# Antibody substitutions at a charged face of a plasmid stabilization system protein

This site on a plasmid stabilization system protein poses a mixed chemical problem. Lysines, arginines and glutamates crowd a helical surface, with hydrophobic side chains between them and a strand alongside. An antibody Fv must cover the nonpolar patches without stranding charged groups away from water or a partner.

Target sequence: MYHVLISKKAKKFLKNLDFKRRARVLKVLETLEENPIPFRLYDMKKLEGMENAYRIRIGKLRITYELHLNDFLIKVRYIGPREGAYK

Starting Fv: VH: QVQLVQSGAEVKKPGASVKLSCKASGFTSNLLEFSWVRQAPGQGLEWMGEIHQLLGLTNYAQKFQGRVTITADTSTSTAYMELSSLRSEDTAVYYCARPRIYQPRGEGPLHVPIAESWGQGTLVTVSS VL: DIQMTQSPSSLSASVGDKVTITCHASQGISSYLAWYQQKPGKAPKPLIYAASSLQSGVPSRFSGGGSGADYTLTISSLQPEDFATYYCQQVYTDRWTFGQGTKVEIK

Co-folded model of the target and the binder:
Amino acid sequence: MYHVLISKKAKKFLKNLDFKRRARVLKVLETLEENPIPFRLYDMKKLEGMENAYRIRIGKLRITYELHLNDFLIKVRYIGPREGAYK
Amino acid sequence: QVQLVQSGAEVKKPGASVKLSCKASGFTSNLLEFSWVRQAPGQGLEWMGEIHQLLGLTNYAQKFQGRVTITADTSTSTAYMELSSLRSEDTAVYYCARPRIYQPRGEGPLHVPIAESWGQGTLVTVSS
Amino acid sequence: DIQMTQSPSSLSASVGDKVTITCHASQGISSYLAWYQQKPGKAPKPLIYAASSLQSGVPSRFSGGGSGADYTLTISSLQPEDFATYYCQQVYTDRWTFGQGTKVEIK
């Protein structure tokens, strides 16, 4: 089971999100604890040029995270609209 | 499966404060959410508030705003509820609960919580 | 806050009876409704989420329905273990509220 860590900026975004969209994001993070690459459940891709980094799309929102296999860690780097994810 | 174990019964005088604890055991996660619900003798359930452990985000029922403080310690998976300025009408059993988010049929945008696990309850008696 | 009103406040019924409990919200809540069962001296037990979806392990004689502001809990054939108090709860906003409860007693 993986441990989820969240960046300060992603945490702030999630706290200010309406509670219904927040519930959707939190459910995705819960899934990552048991299935760190849930390609059958979500619209996602591996990010090029980065080691074990992934992006999940949830409607207009994006979750970007790094998977640290040896440490059983998931580091959520970004939660927010498409415009802010690596562009 | 998460089990919730609450602190023991308390007897308080009017005007005092009480701080109750609720420890989660079994499968634990920093994504845990805790709710506090009370029930006065012979009365119905009354939602007091919640905390999202990962976020430190709290929401309180309007009735308790200013008197209730809900906190959590992520290192021990323990939530706390402190109620100040106690009155006789605060005599009740206080429950902690763990809401979980469900998606009906496992599909679609609907994501709804339900209090899945409940602690055993803590009796707080406020008397002179 | 959204007010939740249950009807009836109490009822008496016999084993085998069909029991219907209603829950009215002060505004539409889009099926963001849960039902709980509570027996004396015990913590509440979840029955139904999202107005009509049964929690795991809940007998099929329990069903939920309704939409908008008006919801029902139905027990199709009351069993001895179903004598309890039932609560609805709205989870439509971030400040949840319970109905006042419905006590189901043996006739």

All structures and effects described here come from computational prediction, and none has been confirmed by experiment. Binder residues carry the prefix HC (heavy chain) or LC (light chain) and are numbered sequentially along each chain; unprefixed residues are the target's. Each variant is built on and compared with the running best, initially the starting Fv.

## Nonpolar contacts across the site

The first variant changes HC Leu54 to Gly and LC Tyr32 to Asn. The leucine packs against Ile6 and makes a backbone hydrogen bond to Lys11, while the tyrosine lies against Lys20. Per the model, the pair probably impairs recognition of the target, and it is set aside. HC Gly54 keeps the backbone bond but loses Ile6, and LC Asn32 trades packing for a hydrogen bond to Lys20. Reduced nonpolar contact at either position could be responsible.

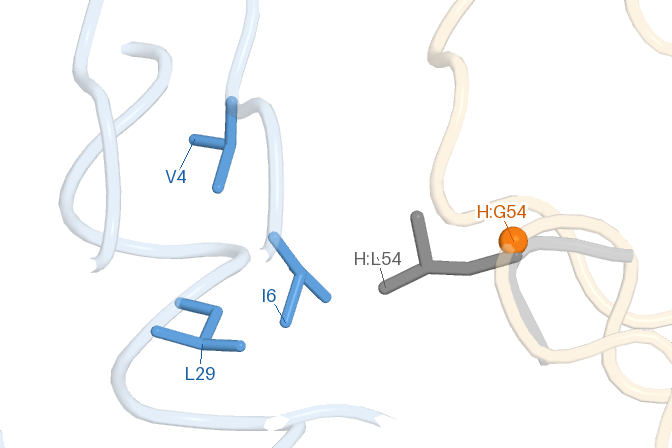
HC Leu54 to Gly beside Val4, Ile6 and Leu29, with the old side chain gray, the new residue orange and target residues blue, as in all close-ups. Dashes in these pictures mark polar contacts in a single prediction; some don't hold up in repeat predictions, and the text doesn't count them.

HC Leu31 to Glu is combined with LC Thr93 to Ile. The leucine rests on Leu29, Glu30 and Glu33, whereas the threonine only grazes Phe19. In this variant, predicted recognition is far poorer. No reliable pose emerges, so new contacts cannot be read, but a carboxylate beside two target glutamates is a plausible liability.

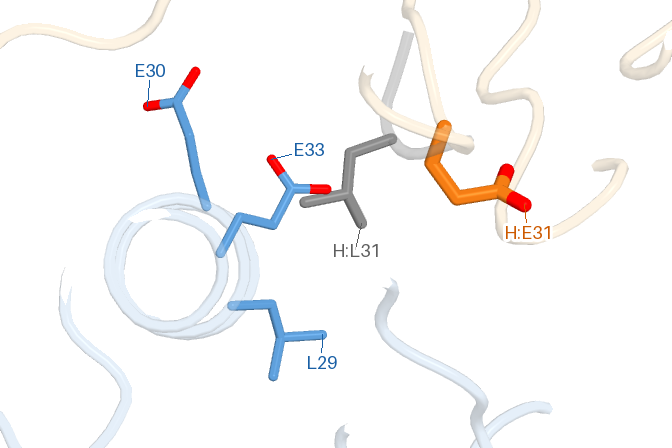
HC Leu31 to Glu, with Leu29, Glu30 and Glu33.

The next variant changes the same HC Leu31 to Phe, together with HC Ile101 to Leu. The isoleucine packs on Ala23 and bonds through its backbone to Lys27. With both installed, the Fv is expected to be a greatly inferior binder. Again the model cannot place it with confidence. Both substitutions preserve hydrophobicity, which suggests that shape matters at one or both positions.

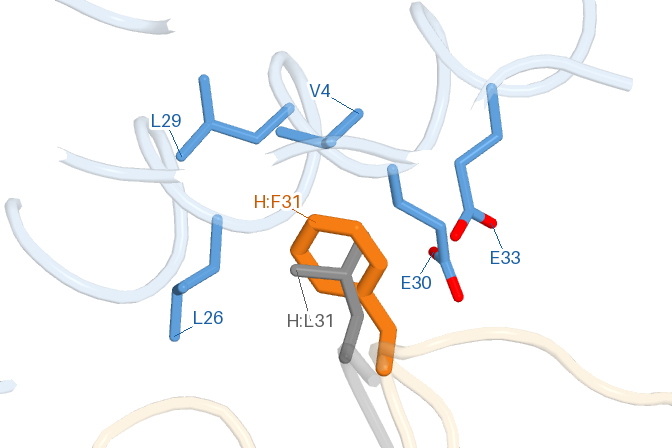
HC Leu31 to Phe, with Val4, Leu26, Leu29, Glu30 and Glu33.

HC Leu31 to Val accompanies HC Leu55 to Tyr and HC Leu57 to Ala. The latter two leucines cover Leu14 and Lys15, and Arg22, respectively. The model indicates that this set probably impairs recognition severely. Yet HC Val31 retains the leucine's partners and adds Val4, while HC Tyr55 spreads over Lys11, Leu14, Lys15, Arg22 and Leu26, hydrogen bonding to Arg22. HC Ala57 gives up Arg22 and scarcely reaches Lys15. The broader contacts may conceal a poorer fit, though no single substitution can be blamed.

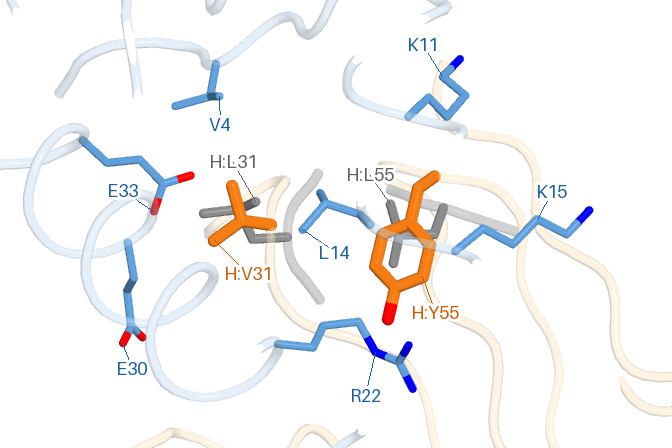
HC Leu55 to Tyr and HC Leu31 to Val, with Val4, Lys11, Leu14, Lys15, Arg22, Glu30 and Glu33.

## The target strand and the rim of the site

Within CDR-H1, HC Thr28 changes to Ile and HC Asn30 to Ser. The threonine has no stable target contact; the asparagine packs on His3 and hydrogen bonds to the Val4 backbone. Computed recognition is better in this variant, which becomes the running best. HC Ile28 makes no persistent contact either, but HC Ser30 keeps the backbone bond, packs on Val4 and hydrogen bonds to His3 and Glu33. HC Arg98 also gains a salt bridge to Glu30, and HC Arg100, already paired with that glutamate, now packs against it. The smaller residue may let the loop seat more closely, although its effect is not isolated.

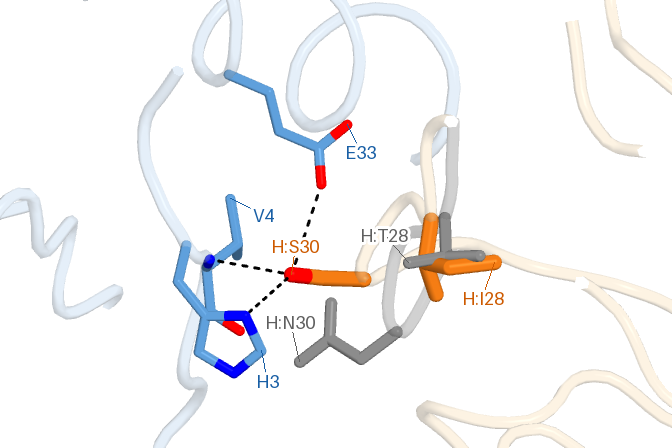
HC Asn30 to Ser and HC Thr28 to Ile, with His3, Val4 and Glu33.

HC Glu33 to Ile is paired with HC Gly56 to Asp. The binder's glutamate brushes Leu26, and the glycine has no regular partner. With these installed, the Fv is predicted to be a superior binder, and both are carried forward. HC Ile33 has no steady contact and HC Asp56 only skims Lys15. Elsewhere, HC Leu31 gains Val4 and HC Leu57 gains Lys15, while HC Leu54 loses its backbone bond. Moving an acid from near a leucine to near a lysine may help, but the direct contacts explain little.

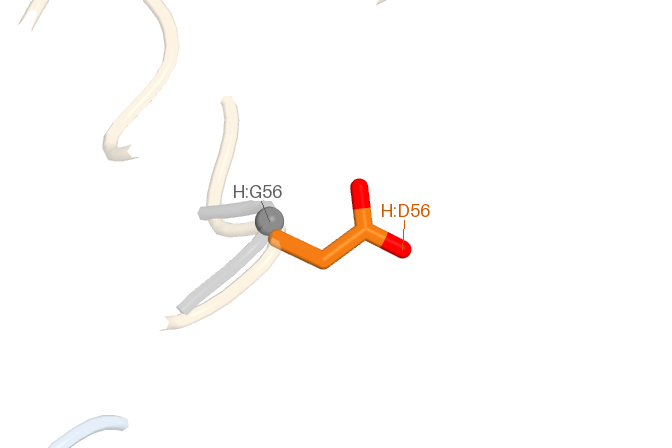
HC Gly56 to Asp, with no target residue near enough to be drawn.

## The helix spanning Lys20 to Lys27

HC His111, which packs on Ala23, Arg24 and Lys27, changes to Phe, and LC Arg95, which has no steady contact, to Lys. Per the model, the pair probably leaves recognition intact, and the running best stands. HC Phe111 covers the same residues, suggesting that a flat ring against these side chains matters more than histidine's nitrogens. LC Lys95 stays disengaged.

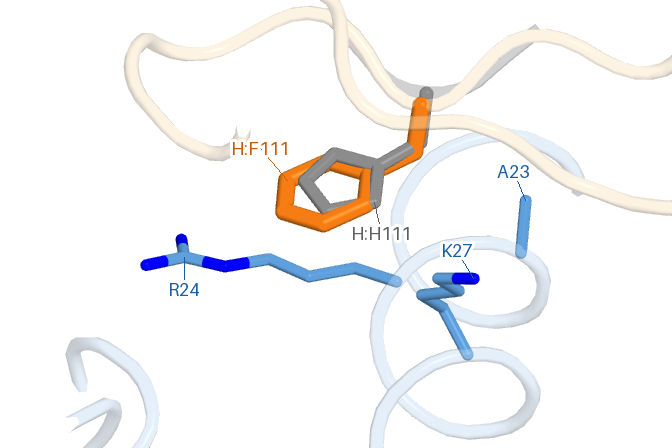
HC His111 to Phe, with Ala23, Arg24 and Lys27.

Another variant combines HC Gln103 to Glu, LC Ser31 to Asn and LC Tyr32 to Trp. Only the tyrosine has a consistent partner, Lys20. Modelled recognition is poorer, and the set is dropped. LC Trp32 reaches both Phe19 and Lys20, and the other two remain out of contact. Meanwhile HC Ile101 loses packing on Leu26, and HC His111 on Ala23. The larger ring may shift the helix against CDR-H3, though its companions could contribute.

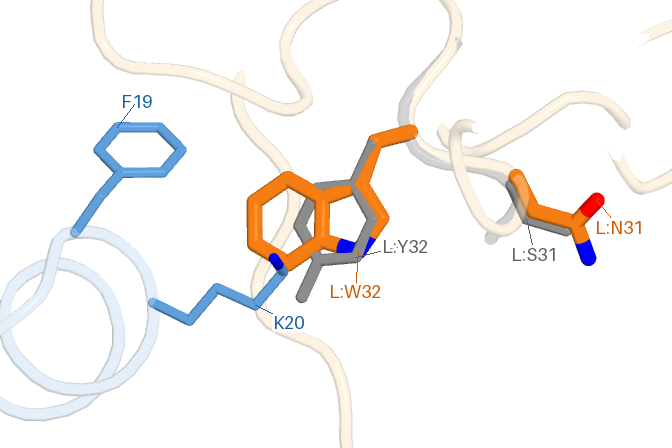
LC Tyr32 to Trp and LC Ser31 to Asn, with Phe19 and Lys20.

## The heavy-chain loops and the acidic patch

HC Ile28 to Val, HC Ser30 to Asp and HC Pro109 to Ile come together. The serine bonds to His3, Val4 and Glu33, while the isoleucine and proline lightly touch Met1 and Arg24, respectively. The resulting Fv is expected to be an equivalent binder and is not adopted. HC Asp30 keeps only a marginal contact with His3, HC Val28 has none, and HC Ile109 packs on Arg24. Either the new packing compensates, or the serine's hydrogen bonds matter less than they appear to.

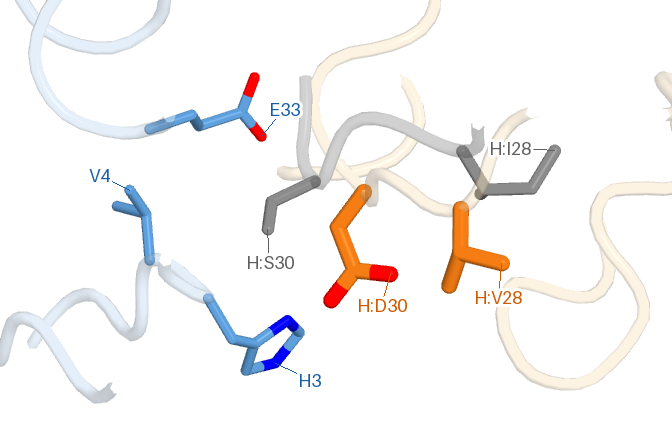
HC Ser30 to Asp and HC Ile28 to Val, with His3, Val4 and Glu33.

HC Ser29 to Val, HC Leu55 to Phe and HC Arg100 to Tyr alter all three heavy-chain loops. The original residues supply a hydrogen bond to Glu33, packing on Leu14 and Lys15, and a salt bridge to Glu30, respectively. According to the model, the combination probably impairs recognition greatly. No dependable pose is found. Removing two partners of the target's glutamates is a possible cause, as is the bulk of the phenylalanine.

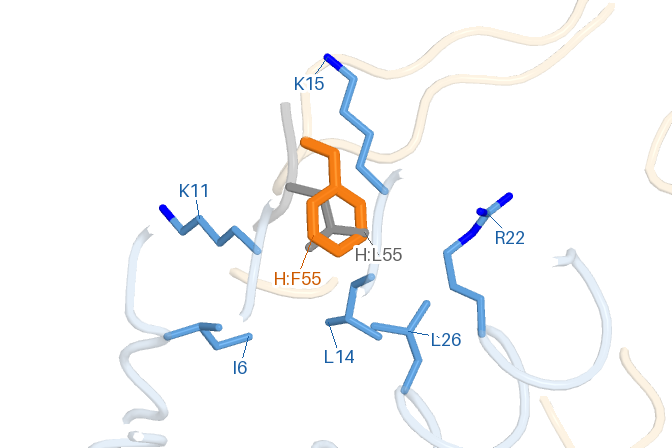
HC Leu55 to Phe, with Ile6, Lys11, Leu14, Lys15, Arg22 and Leu26.

HC Ser29 to Tyr and HC Leu55 to Tyr revisit the contacts with Glu33 and with Leu14 and Lys15. In this variant, predicted recognition is poorer. HC Tyr29 packs on Met1, Glu30, Glu33 and Glu34 and hydrogen bonds to Glu34, and HC Tyr55 again extends to Arg22 and Leu26. However, HC Leu57 loses Arg22, and HC Arg100 no longer packs on Glu30. The rings seem to gain contacts at their neighbors' expense.

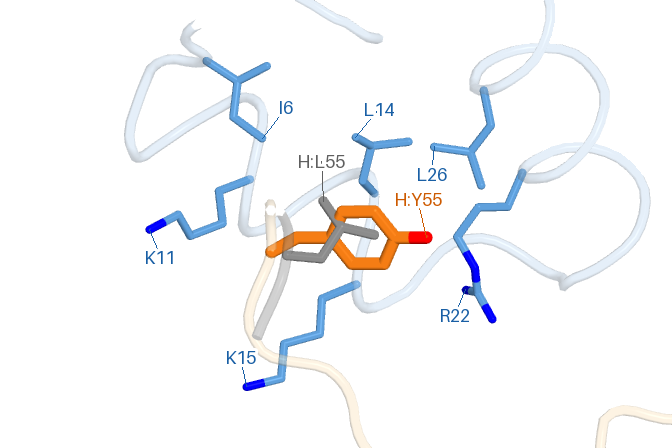
HC Leu55 to Tyr, with Ile6, Lys11, Leu14, Lys15, Arg22 and Leu26.

In CDR-H3, HC Pro104 changes to Lys, HC Arg105 to Pro and HC His111 to Tyr. Only the histidine engages the target, at Ala23, Arg24 and Lys27. With these installed, the Fv is modelled as an equivalent binder, so the running best is retained. HC Tyr111 preserves that packing, consistent with tolerance for different rings, and the other two positions still lack stable contacts.

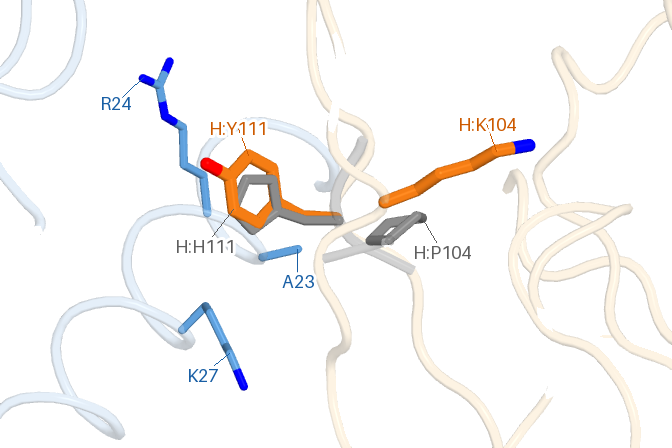
HC His111 to Tyr and HC Pro104 to Lys, with Ala23, Arg24 and Lys27.

HC Ser30 to Pro and HC Leu31 to Ser replace the serine bonded to His3, Val4 and Glu33 and the leucine seated on Val4, Leu29, Glu30 and Glu33. Per the model, recognition is probably much impaired. HC Pro30 packs on Val4 and Glu33 without hydrogen bonds, and HC Ser31 contacts only Leu26. Since the aspartate variant loses those bonds without a net penalty, the missing leucine is the likelier cause, though proline may also strain the loop.

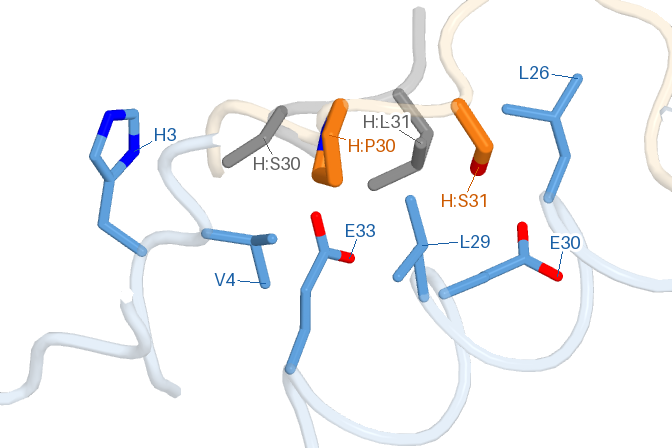
HC Ser30 to Pro and HC Leu31 to Ser, with His3, Val4, Leu26, Leu29, Glu30 and Glu33.

HC Leu31 to Gly removes that same side chain, alongside LC Asp94 to Ser at a position that packs on Phe19. Computed recognition is far poorer in this variant. HC Gly31 retains only a trace of contact with Glu33, and LC Ser94 hardly meets Phe19. Both lose packing, but the recurring losses when HC Leu31 is replaced point toward the vacated patch around Leu29.

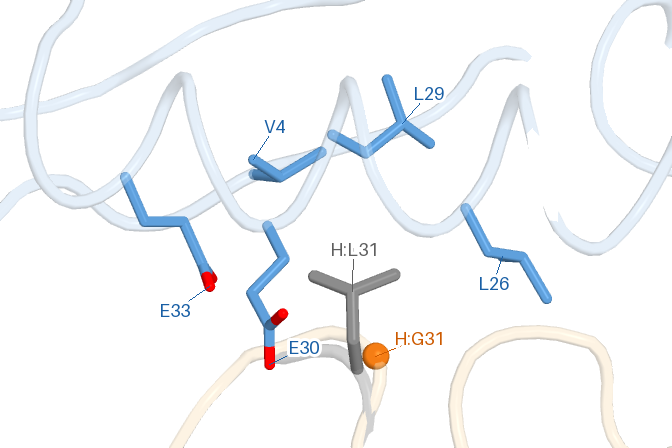
HC Leu31 to Gly, with Val4, Leu26, Leu29, Glu30 and Glu33.

## The surroundings of Ile6 and Phe19

HC Leu54 to Ile is joined by LC Val91 to Thr. The leucine packs on Ile6, and the valine grazes Phe19. With both installed, the Fv is predicted to be an equivalent binder, and neither is kept. HC Ile54 contacts Val4 and Ile6 and restores the backbone bond to Lys11, while LC Thr91 remains marginal. Either branched side chain appears adequate against the strand.

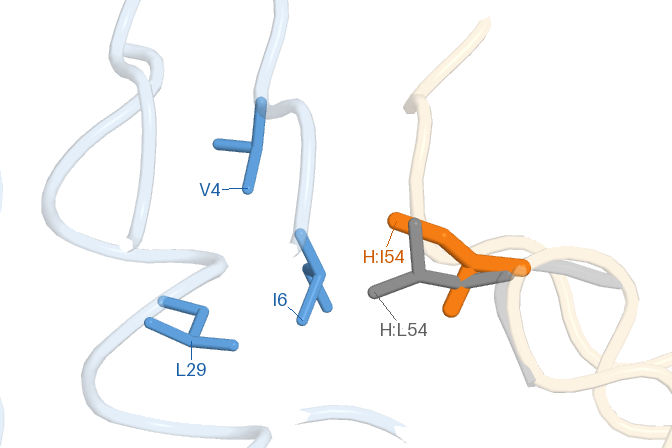
HC Leu54 to Ile, with Val4, Ile6 and Leu29.

A light-chain variant combines LC Ser31 to Asn, LC Arg95 to Lys and LC Trp96 to Pro. The tryptophan brushes Phe19, and the others have no lasting contact. The model indicates that this set probably enhances recognition, making it the running best. None of the new residues steadily touches the target, and HC Leu31 loses Val4, so contacts do not explain the gain. The proline, the only substitution not tried earlier, might reshape CDR-L3, but it is never tested alone.

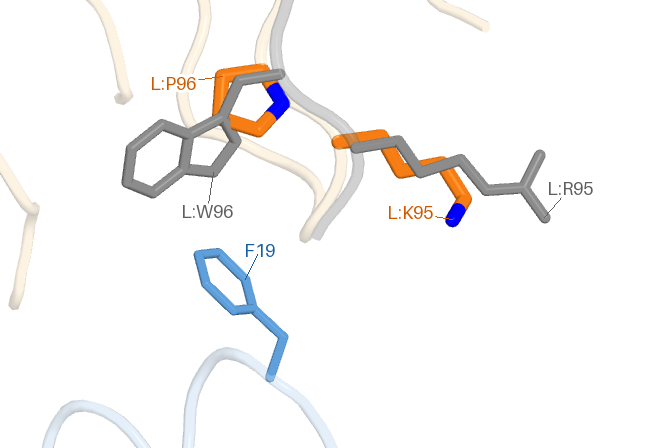
LC Trp96 to Pro and LC Arg95 to Lys, with Phe19.

## The assembled interface

The best design overall carries HC Thr28 to Ile, HC Asn30 to Ser, HC Glu33 to Ile, HC Gly56 to Asp, LC Ser31 to Asn, LC Arg95 to Lys and LC Trp96 to Pro. It is predicted to bind far better than the starting Fv, with a confidently modelled interface.

Final Fv: VH: QVQLVQSGAEVKKPGASVKLSCKASGFISSLLIFSWVRQAPGQGLEWMGEIHQLLDLTNYAQKFQGRVTITADTSTSTAYMELSSLRSEDTAVYYCARPRIYQPRGEGPLHVPIAESWGQGTLVTVSS VL: DIQMTQSPSSLSASVGDKVTITCHASQGISNYLAWYQQKPGKAPKPLIYAASSLQSGVPSRFSGGGSGADYTLTISSLQPEDFATYYCQQVYTDKPTFGQGTKVEIK

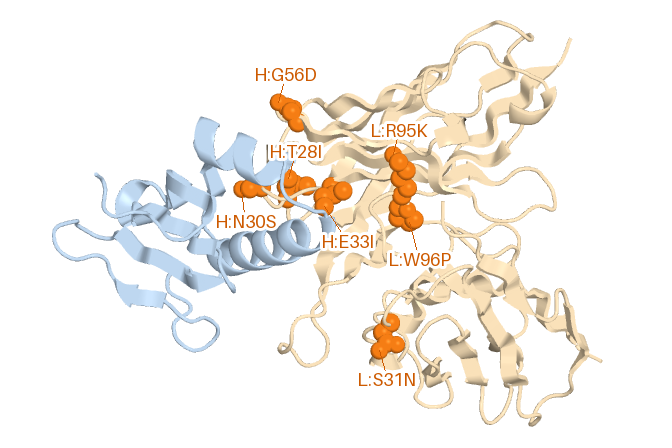
The whole final complex, with the target pale blue, the binder pale orange and side chains that differ from the start as orange spheres.

Because substitutions come in groups, preferences at single positions remain inferences. The predictions most consistently favor HC Leu31 against Leu29, Glu30 and Glu33: every variant replacing it fares far worse, whether the replacement is acidic, aromatic or smaller. They also favor branched aliphatic residues in CDR-H2, with leucine or isoleucine at HC position 54 on Ile6, HC Leu55 on Leu14 and HC Leu57 on Lys15 and Arg22.

At the acidic patch, the favored arrangement pairs Glu30 with HC Arg98 and HC Arg100, and Glu33 with HC Ser29 and HC Ser30, although the latter serine appears replaceable. Along the helix, it places HC Ile101 on Ala23 and Leu26, a histidine, phenylalanine or tyrosine ring at HC position 111, LC Tyr32 and LC Tyr92 on Lys20, and LC Asp94 on Phe19.

The predictions argue against stripping away nonpolar packing, removing the partners of the target's glutamates, or introducing larger rings at HC positions 29 and 55 or LC position 32. They favor preserving the fit of this core while varying residues at its margins.